Q: How does a small protein grip a surface that is greasy in one place and charged in the next? The target is a PKD domain-containing protein from Microbacteriaceae, possibly one domain of it, and the binder is a 90-residue minibinder.
Target sequence: MVTLDDIARFRPAPGIQRMEPDGWVVVGLPANIYAIANAELVPGTLLELPAEVRFTPVGFRWDYGDGSTATLTTKGGTWRALGLSEFDPTPTSHIYRAPGSYTIRLSIVYRAEYRLEDGPFAPIAGTITLPANELHITAGGAKTVLVDRDCTVAPAGPGC
Starting binder sequence: GKLKMTLSIGENEDGDPIFKFKVTADGEEVAVLVVIVKKPDDKDKNKYELNLFPFGKEDKIKKLSKDEKKEVKDLLKEGEKEVKEWVKKQ

This is the structural model for those sequences.
């Protein structure tokens, strides 16, 4: 029986996380953080035979750097790809509540299948968890400005 | 490079307008100003609160000339002014 240890030399390309807005966050508004990870077929040698391992992403573990974490089964996507407006919540978005610098870490959980030569794929028990890139972000707080309506332009308006 | 400012308008879950001014240099984002316009309290019916969130991409800004850096600041000030004028007409 082929195990995860037997395929230790096979690895998918590193997964990627991205975000919108890129590198900055408005405190109190959703930051859309999502992954780019696809199923991947990796050739190599297993049991001294030509082999292929198919890695399939099945889980996404985010650490948002502010004490919050999420374990999700979706990679998410851009606001545009999801049919949403900028600053809408997404299945993978996060709201930062304080100004500061944060490091966002993602680990992607994969299932694996293997085949030898021209044989069929067989499942491998368990999962492999691999890190993606980090995101280093700035969450900005507000500068507040008060603005009055112009009573010389609209003298009949409220408060005039 | 060639500086350009664009505006997009949205709203948050409370219905507050969100103005986003994006400055690009040769098509790359170098700075952004986000302005959220909060409706007045019942007590101060004419006093809008503008929450301004300026952001700059330091690595991109370092590559700009002294004159270009000033132009970025001037463009973002013009964006803030546009929101103030919009509020005065409400």
């Amino acid at each position: 029986m082929v195990t995860l240890d037997d395929i230790a030399r096979f690895r998918p390309a590193p997964g990627i996380q991205r975000m919108e807005p890129d590198g900055w966050v408005v405190v109190g508004l959703p930051a859309n953080i999502y992954a780019i990870a696809n199923a991947e077929l990796v050739p190599g040698t297993l049991l001294e035979l030509p082999a292929e391992v198919r890695f399939t992403p099945v889980g996404f573990r985010w650490d948002y750097g502010d004490g919050s974490t999420a374990t999700l089964t979706t990679k998410g996507g851009t606001w545009r790809a999801l049919g949403l407006s900028e600053f809408d919540p997404t299945p993978t978005s996060h709201i930062y509540r304080a100004p500061g610098s944060y490091t966002i870490r993602l680990s992607i959980v994969y299932r694996a299948e293997y085949r030898l030569e021209d044989g069929p794929f067989a499942p491998i028990a368990g999962t492999i968890t691999l890190p993606a890139n980090e995101l280093h972000i700035t969450a900005g707080g507000a500068k507040t400005v008060l603005v009055d309506r112009d009573c010389t332009v609209a003298p009949a308006g409220p408060g005039c | 490079g060639k500086l350009k400012m664009t505006l997009s308008i949205g709203e948050n879950e409370d219905g507050d307008p969100i103005f986003k001014f994006k400055v690009t240099a040769d098509g790359e984002e170098v700075a952004v100003l986000v302005v959220i316009v909060k409706k007045p309290d019942d007590k101060d019916k004419n006093k809008y609160e503008l929450n301004l969130f300026p952001f700059g991409k330091e690595d991109k800004i370092k590559k700009l000339s002294k004159d270009e850096k000033k132009e970025v600041k001037d463009l973002l000030k013009e964006g803030e002014k546009e929101v103030k004028e919009w509020v005065k007409k409400q």

A: The target offers a nonpolar patch around Trp24, Val26, Leu29 and Phe87, a strand from Lys143 to Val147 with backbone free to pair, and scattered charges such as Asp22, Glu86, Asp148 and Arg149. A binder has to bury the first, pair with the second and match the third. The starting design lays strands across all three, with a helix near Val147 and Asp150. The structures and binding outcomes discussed here are all computed estimates; none has been measured.

Q: Begin with binder strand 3, where Glu29 hydrogen-bonds to target Trp24. Does the Glu29Tyr variant weaken or strengthen the association of the binder with the target?

A: It is predicted to weaken it, so Glu29 stays in the baseline. No trustworthy pose emerges for Tyr29, so its contacts are unknown. A likely reason is that tyrosine is bulkier than glutamate and gives up its charge.

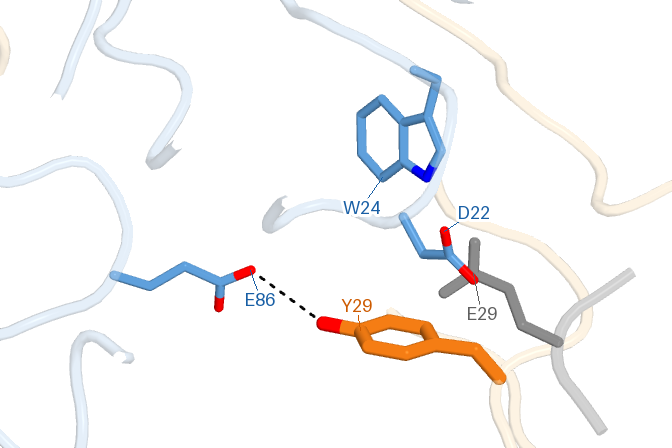
Glu29Tyr in close-up, with the old side chain gray, the new one orange and target residues Asp22, Trp24 and Glu86 blue. Throughout, dashed lines are the polar contacts of just the one model drawn; some don't hold up in repeat predictions, and the text doesn't count them.

Q: Glu80 lies on helix 2 and makes only slight contact with target Val145. Does Glu80Trp reduce how well the binder holds onto the target?

A: Yes, the predicted hold is greatly reduced, and the baseline keeps Glu80. The modelled position of Trp80 is too uncertain to read contacts from. Tryptophan is far larger than glutamate, so crowding beside the strand is a plausible cause.

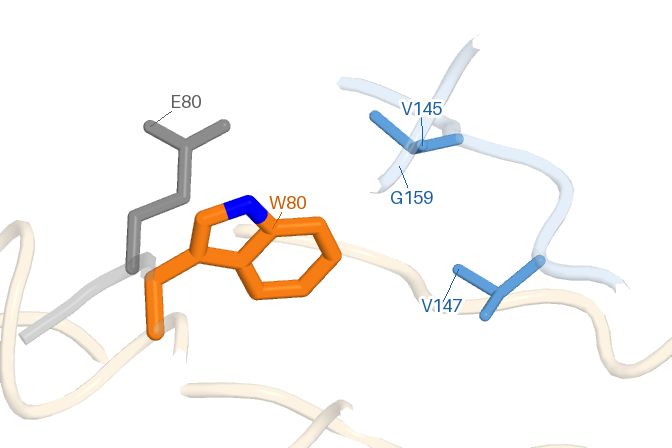
Glu80Trp in close-up, with target residues Val145, Val147 and Gly159.

Q: On binder strand 4, Glu49 packs against target Thr144 and Leu146, while Phe53 covers Val26, Gly140, Gly141 and Ala142. Should I prioritize Glu49Leu with Phe53Leu when choosing which binders to make?

A: No, deprioritize the pair; predicted binding falls steeply, and the baseline is unchanged. Neither leucine is placed reliably. Leucine is smaller than phenylalanine and lacks its flat ring, so poorer cover of the glycine-rich patch may contribute, but the two substitutions are not separated.

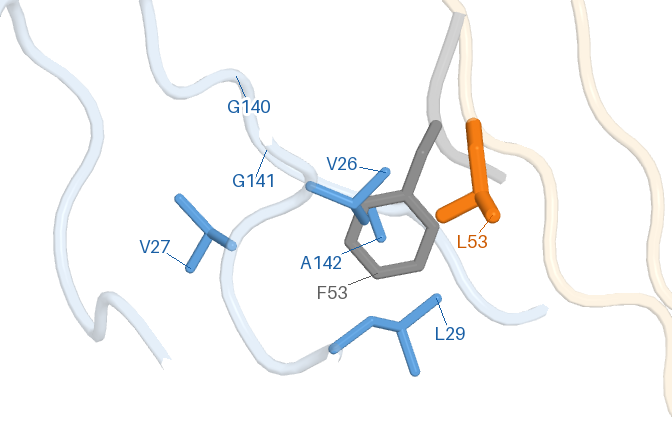
Phe53Leu in close-up, with target residues Val26, Val27, Leu29, Gly140, Gly141 and Ala142.

Q: Three substitutions come together next: Asn12Thr, Glu13Val and Asp42Lys. Asn12 and Glu13 only graze target Leu29 and Pro89, and loop residue Asp42 has no lasting contact. Does this variant lose affinity for the target?

A: No, it is predicted to gain affinity, and all three substitutions enter the baseline. Thr12 now packs against Leu29 and Val13 against Pro89, while Lys42 still touches nothing steadily. The added nonpolar contact may help, though the gain cannot be assigned to any one change.

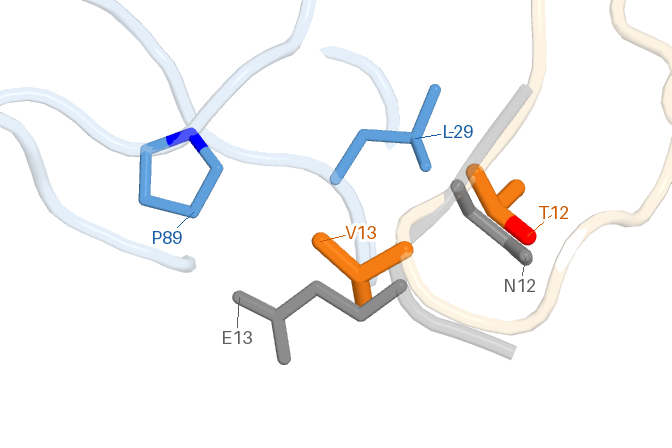
Asn12Thr and Glu13Val in close-up, with target residues Leu29 and Pro89.

Q: Lys45 in a binder loop rests on target Pro158. Leu50 on strand 4 pairs through its backbone with Val145 and packs on Val145 and Val147. Does the Lys45Phe, Leu50Glu variant weaken or strengthen the association?

A: The prediction is a much weaker association, so Lys45 and Leu50 remain. Neither new side chain has a dependable position. Putting a charged glutamate where leucine met two valines is a likely problem, but Lys45Phe could share the blame.

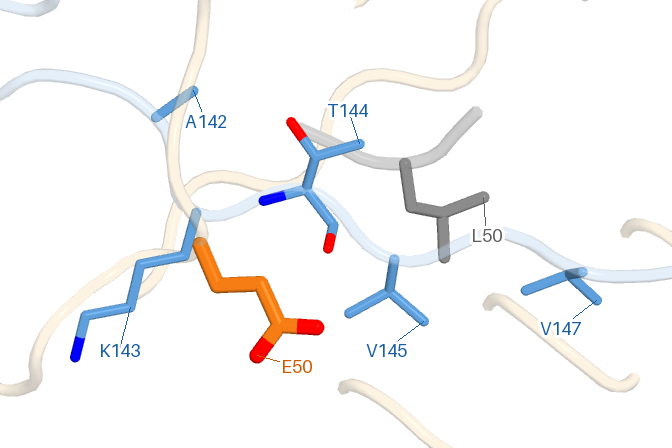
Leu50Glu in close-up, laid onto the earlier design's pose, with target residues Ala142, Lys143, Thr144, Val145 and Val147.

Q: Lys22 sits on binder strand 2 without a steady target contact. Does Lys22Arg reduce how well the binder holds onto the target?

A: No, the hold is predicted to become firmer, and Arg22 joins the baseline. Arg22 makes no steady contact either. Elsewhere, binder Lys88 begins to pack against Val147, but why a change at position 22 would cause that is unclear; the contacts do not explain the gain.

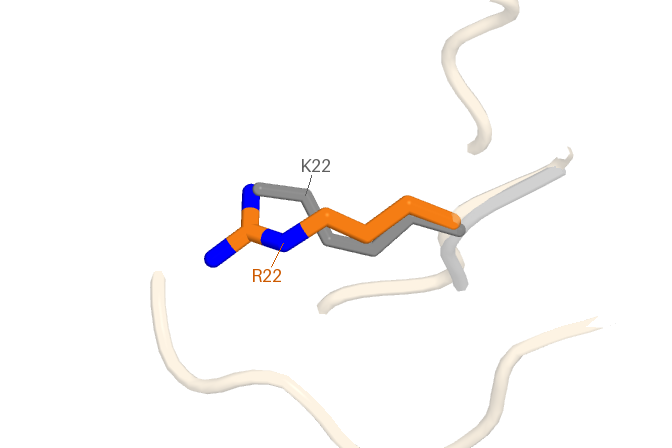
Lys22Arg in close-up, with no target residue near enough to be drawn.

Q: Asn46, in the loop before strand 4, shares a backbone-to-backbone hydrogen bond with target Arg149. Should I prioritize Asn46Glu when choosing which binders to make?

A: There is no particular reason to; predicted binding is about the same, and the baseline retains Asn46. Glu46 keeps the backbone bond, which may be why little changes. Nearby, binder Lys47 trades its salt bridge with Asp148 for simple packing, and Lys89 leaves Val153.

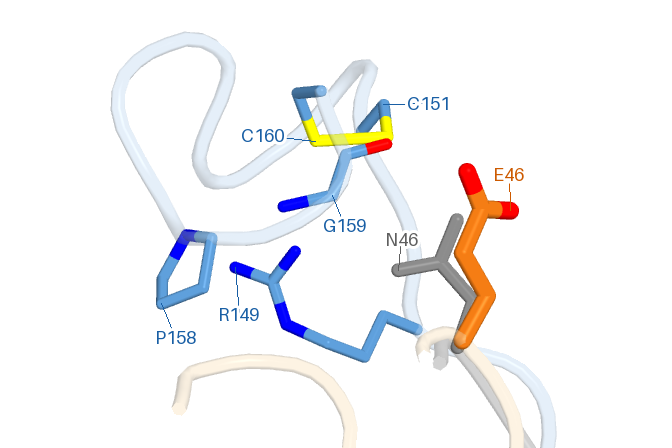
Asn46Glu in close-up, with target residues Arg149, Cys151, Pro158, Gly159 and Cys160.

Q: Glu29 comes up again, this time as Glu29Asp together with Lys57Glu. Glu29 hydrogen-bonds to target Trp24, and the Lys57 side chain hydrogen-bonds to the backbone of Asp22. Does this variant lose affinity for the target?

A: Yes, a large loss of affinity is predicted, and neither substitution is kept. Asp29 has no steady contact, and Glu57 only brushes Asp22 and Trp24. Placing a negative glutamate near negative Asp22 probably hurts, while the shorter aspartate may also matter; the pair does not tell them apart.

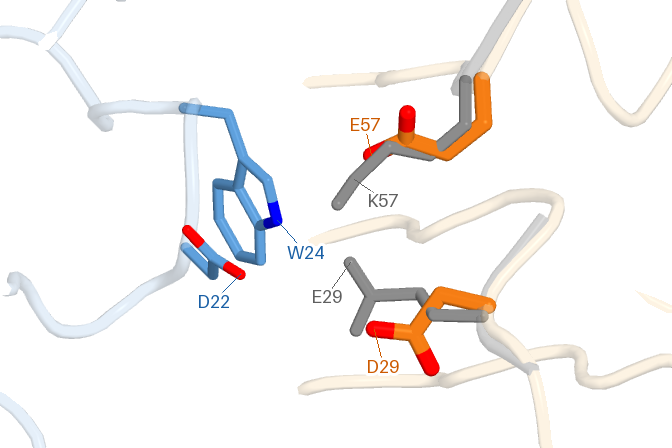
Lys57Glu and Glu29Asp in close-up, with target residues Asp22 and Trp24.

Q: Ile18 on binder strand 2 packs against target Leu29 and Phe87. Methionine is nonpolar too. Does the Ile18Met variant weaken or strengthen the association?

A: It is expected to weaken it greatly, so Ile18 stays. The pose of Met18 cannot be relied on. Methionine is longer and more flexible than isoleucine, which suggests that shape matters here as well as greasiness.

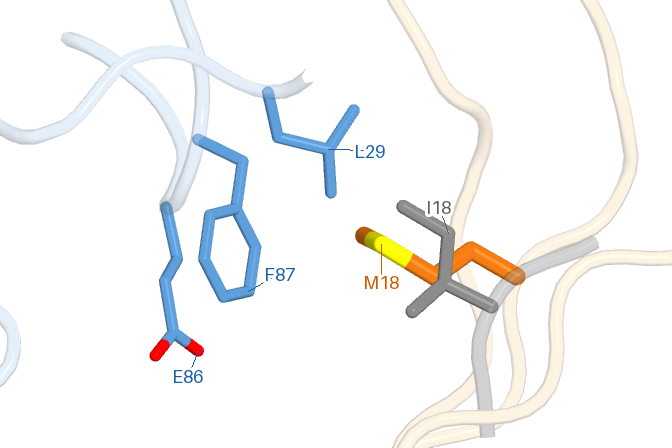
Ile18Met in close-up, with target residues Leu29, Glu86 and Phe87.

Q: Two positions along, Lys20 packs on target Trp24 and Glu86 and forms a salt bridge with Glu86. Does Lys20Tyr reduce how well the binder holds onto the target?

A: Yes, the computed hold drops sharply, and Lys20 is retained. Tyr20 packs on Glu86 and Phe87 but no longer on Trp24, and the salt bridge is gone. Losing the positive charge opposite Glu86 is the likely cost, one that new contact with Phe87 does not repay.

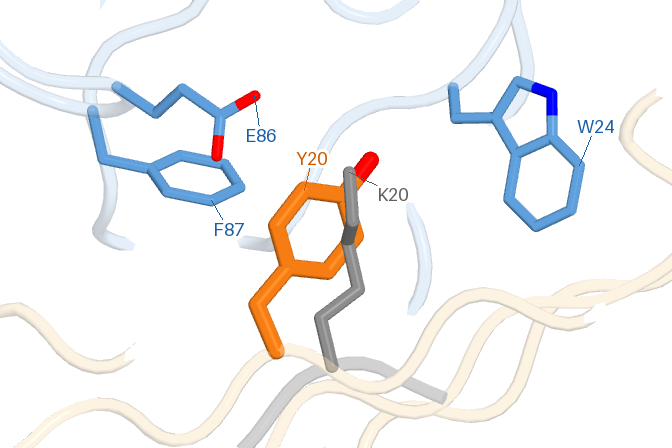
Lys20Tyr in close-up, with target residues Trp24, Glu86 and Phe87.

Q: Glu49, still packed on target Thr144 and Leu146, can also be changed alone. Should I prioritize Glu49Gln when choosing which binders to make?

A: No particular reason; predicted binding is essentially unchanged, and Glu49 stays in the baseline. Gln49 packs on the same two residues. Glutamine is nearly the same size as glutamate, so the negative charge seems to matter little here.

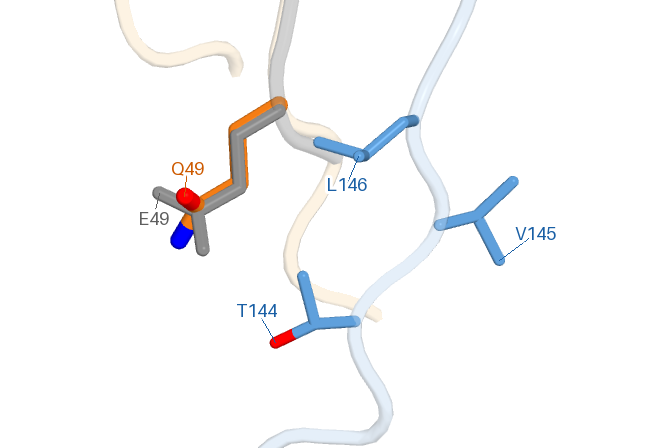
Glu49Gln in close-up, with target residues Thr144, Val145 and Leu146.

Q: Phe55 on strand 4 covers target Trp24, Val25, Val26 and Gly140. Lys88 on helix 2 packs on Val147 and Asp150 and pairs with Asp150 through its backbone. Does the Phe55Ser, Lys88Thr variant lose affinity for the target?

A: Yes, much affinity is predicted to be lost, and the baseline keeps both original residues. Neither replacement can be placed with confidence. Serine is small and polar, a poor substitute for an aromatic ring over a nonpolar patch, but the share due to Lys88Thr is unknown.

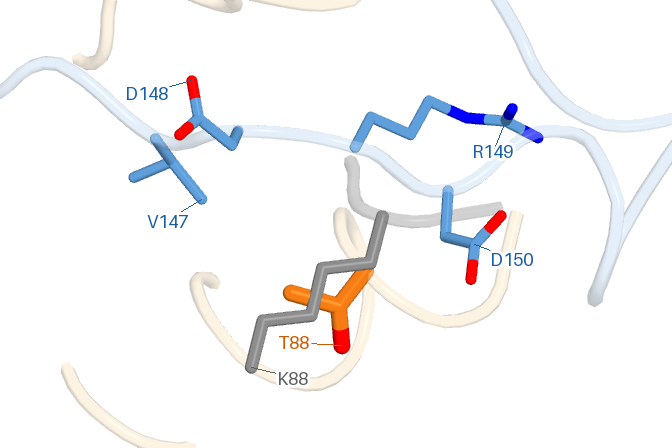
Lys88Thr in close-up, with target residues Val147, Asp148, Arg149 and Asp150.

Q: Now take Asn46His with Phe53Gln. Asn46 has its backbone bond to target Arg149, and Phe53 lies over Val26, Gly140, Gly141 and Ala142. Does this variant weaken or strengthen the association?

A: It is predicted to weaken it, and neither substitution is adopted. His46 keeps the backbone bond and packs on Asp148 and Arg149. Gln53 touches Val26, Val27 and Ala142 and hydrogen-bonds to the backbone of Val27, but leaves both glycines. Binder Asn51 also loses its contacts with Ala142 and Thr144, and Lys88 its packing on Val147. Swapping an aromatic ring for a polar chain is a plausible cause, though the two changes are joined.

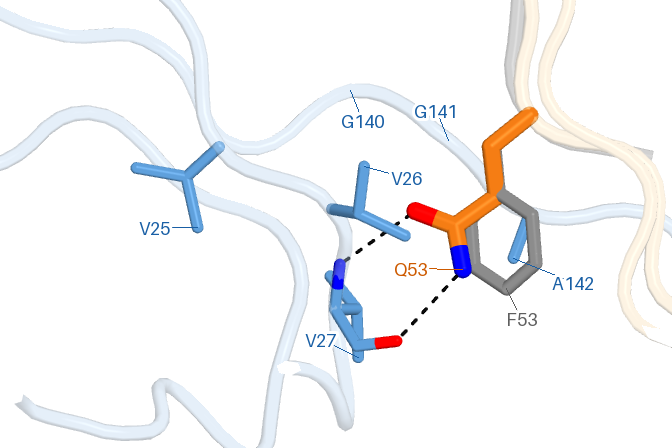
Phe53Gln in close-up, with target residues Val25, Val26, Val27, Gly140, Gly141 and Ala142.

Q: Ser8 on strand 1 just grazes target Glu86, and Val13, brought in earlier, packs on Pro89. Does Ser8Thr with Val13Lys reduce how well the binder holds onto the target?

A: No, a firmer hold is predicted, and Thr8 and Lys13 enter the baseline. Thr8 still only grazes Glu86, and Lys13 gives up Pro89 without a steady replacement. The contacts do not account for the gain, and they suggest that packing on Pro89 is not essential.

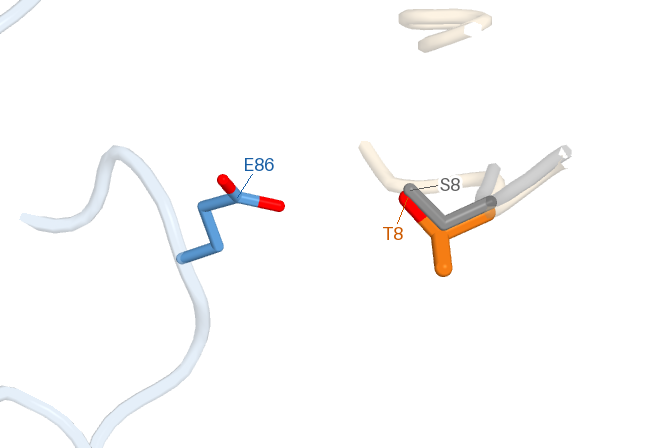
Ser8Thr in close-up, with target residue Glu86.

Q: Consider Tyr48Arg, Leu52Ile and Lys84Arg together. Tyr48 pairs with the Val147 backbone and packs on Arg149; Leu52 pairs with the Lys143 backbone and packs on Lys143 and Val145; Lys84 barely reaches Val145 and Val147. Should I prioritize this variant when choosing which binders to make?

A: No, deprioritize it; predicted binding falls heavily, and the baseline stands. Both backbone pairings survive, and Ile52 still packs on Val145 but not on Lys143. However, Arg48 sits close to Arg149 and Arg84 close to Lys143, so repulsion between like charges is a likely factor. No single change can be held responsible.

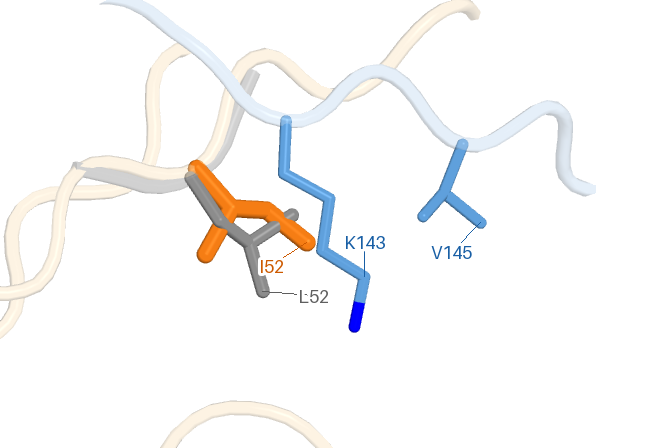
Leu52Ile in close-up, with target residues Lys143 and Val145.

Q: Which design comes out best overall?

A: The baseline carrying Ser8Thr, Asn12Thr, Glu13Lys, Lys22Arg and Asp42Lys, which is predicted to bind far better than the starting design.
Final binder sequence: GKLKMTLTIGETKDGDPIFKFRVTADGEEVAVLVVIVKKPDKKDKNKYELNLFPFGKEDKIKKLSKDEKKEVKDLLKEGEKEVKEWVKKQ

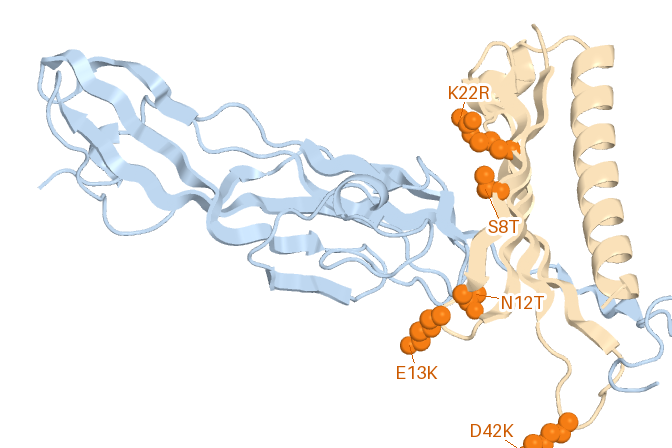
The whole final complex, with the target pale blue, the binder pale orange and the side chains that differ from the start as orange spheres.

Q: What, then, does this target want from a binder?

A: The predictions favor keeping the core contacts and making changes around them. Ile18 suits Leu29 and Phe87, and even methionine is disfavored there. Lys20 should stay positive to meet Glu86. Glu29 looks best left alone: tyrosine is disfavored, and aspartate fares badly in a pair. Aromatic rings at 53 and 55 appear to suit the patch around Val26 and Gly140, and a nonpolar Leu50 the valines, although every test of these three came with another substitution.

Lys57 probably needs its positive charge near Asp22, and extra positive charge near Arg149 or Lys143 is best avoided, again with doubt because those changes were combined. A bulky tryptophan at 80 is also disfavored. Positions 46 and 49 are more forgiving: glutamate at 46 and glutamine at 49 change little. The predicted gains all come from substitutions at 8, 12, 13, 22 and 42, which touch the target lightly or not at all, so residues outside the main contacts deserve attention even when the contacts cannot say why they help.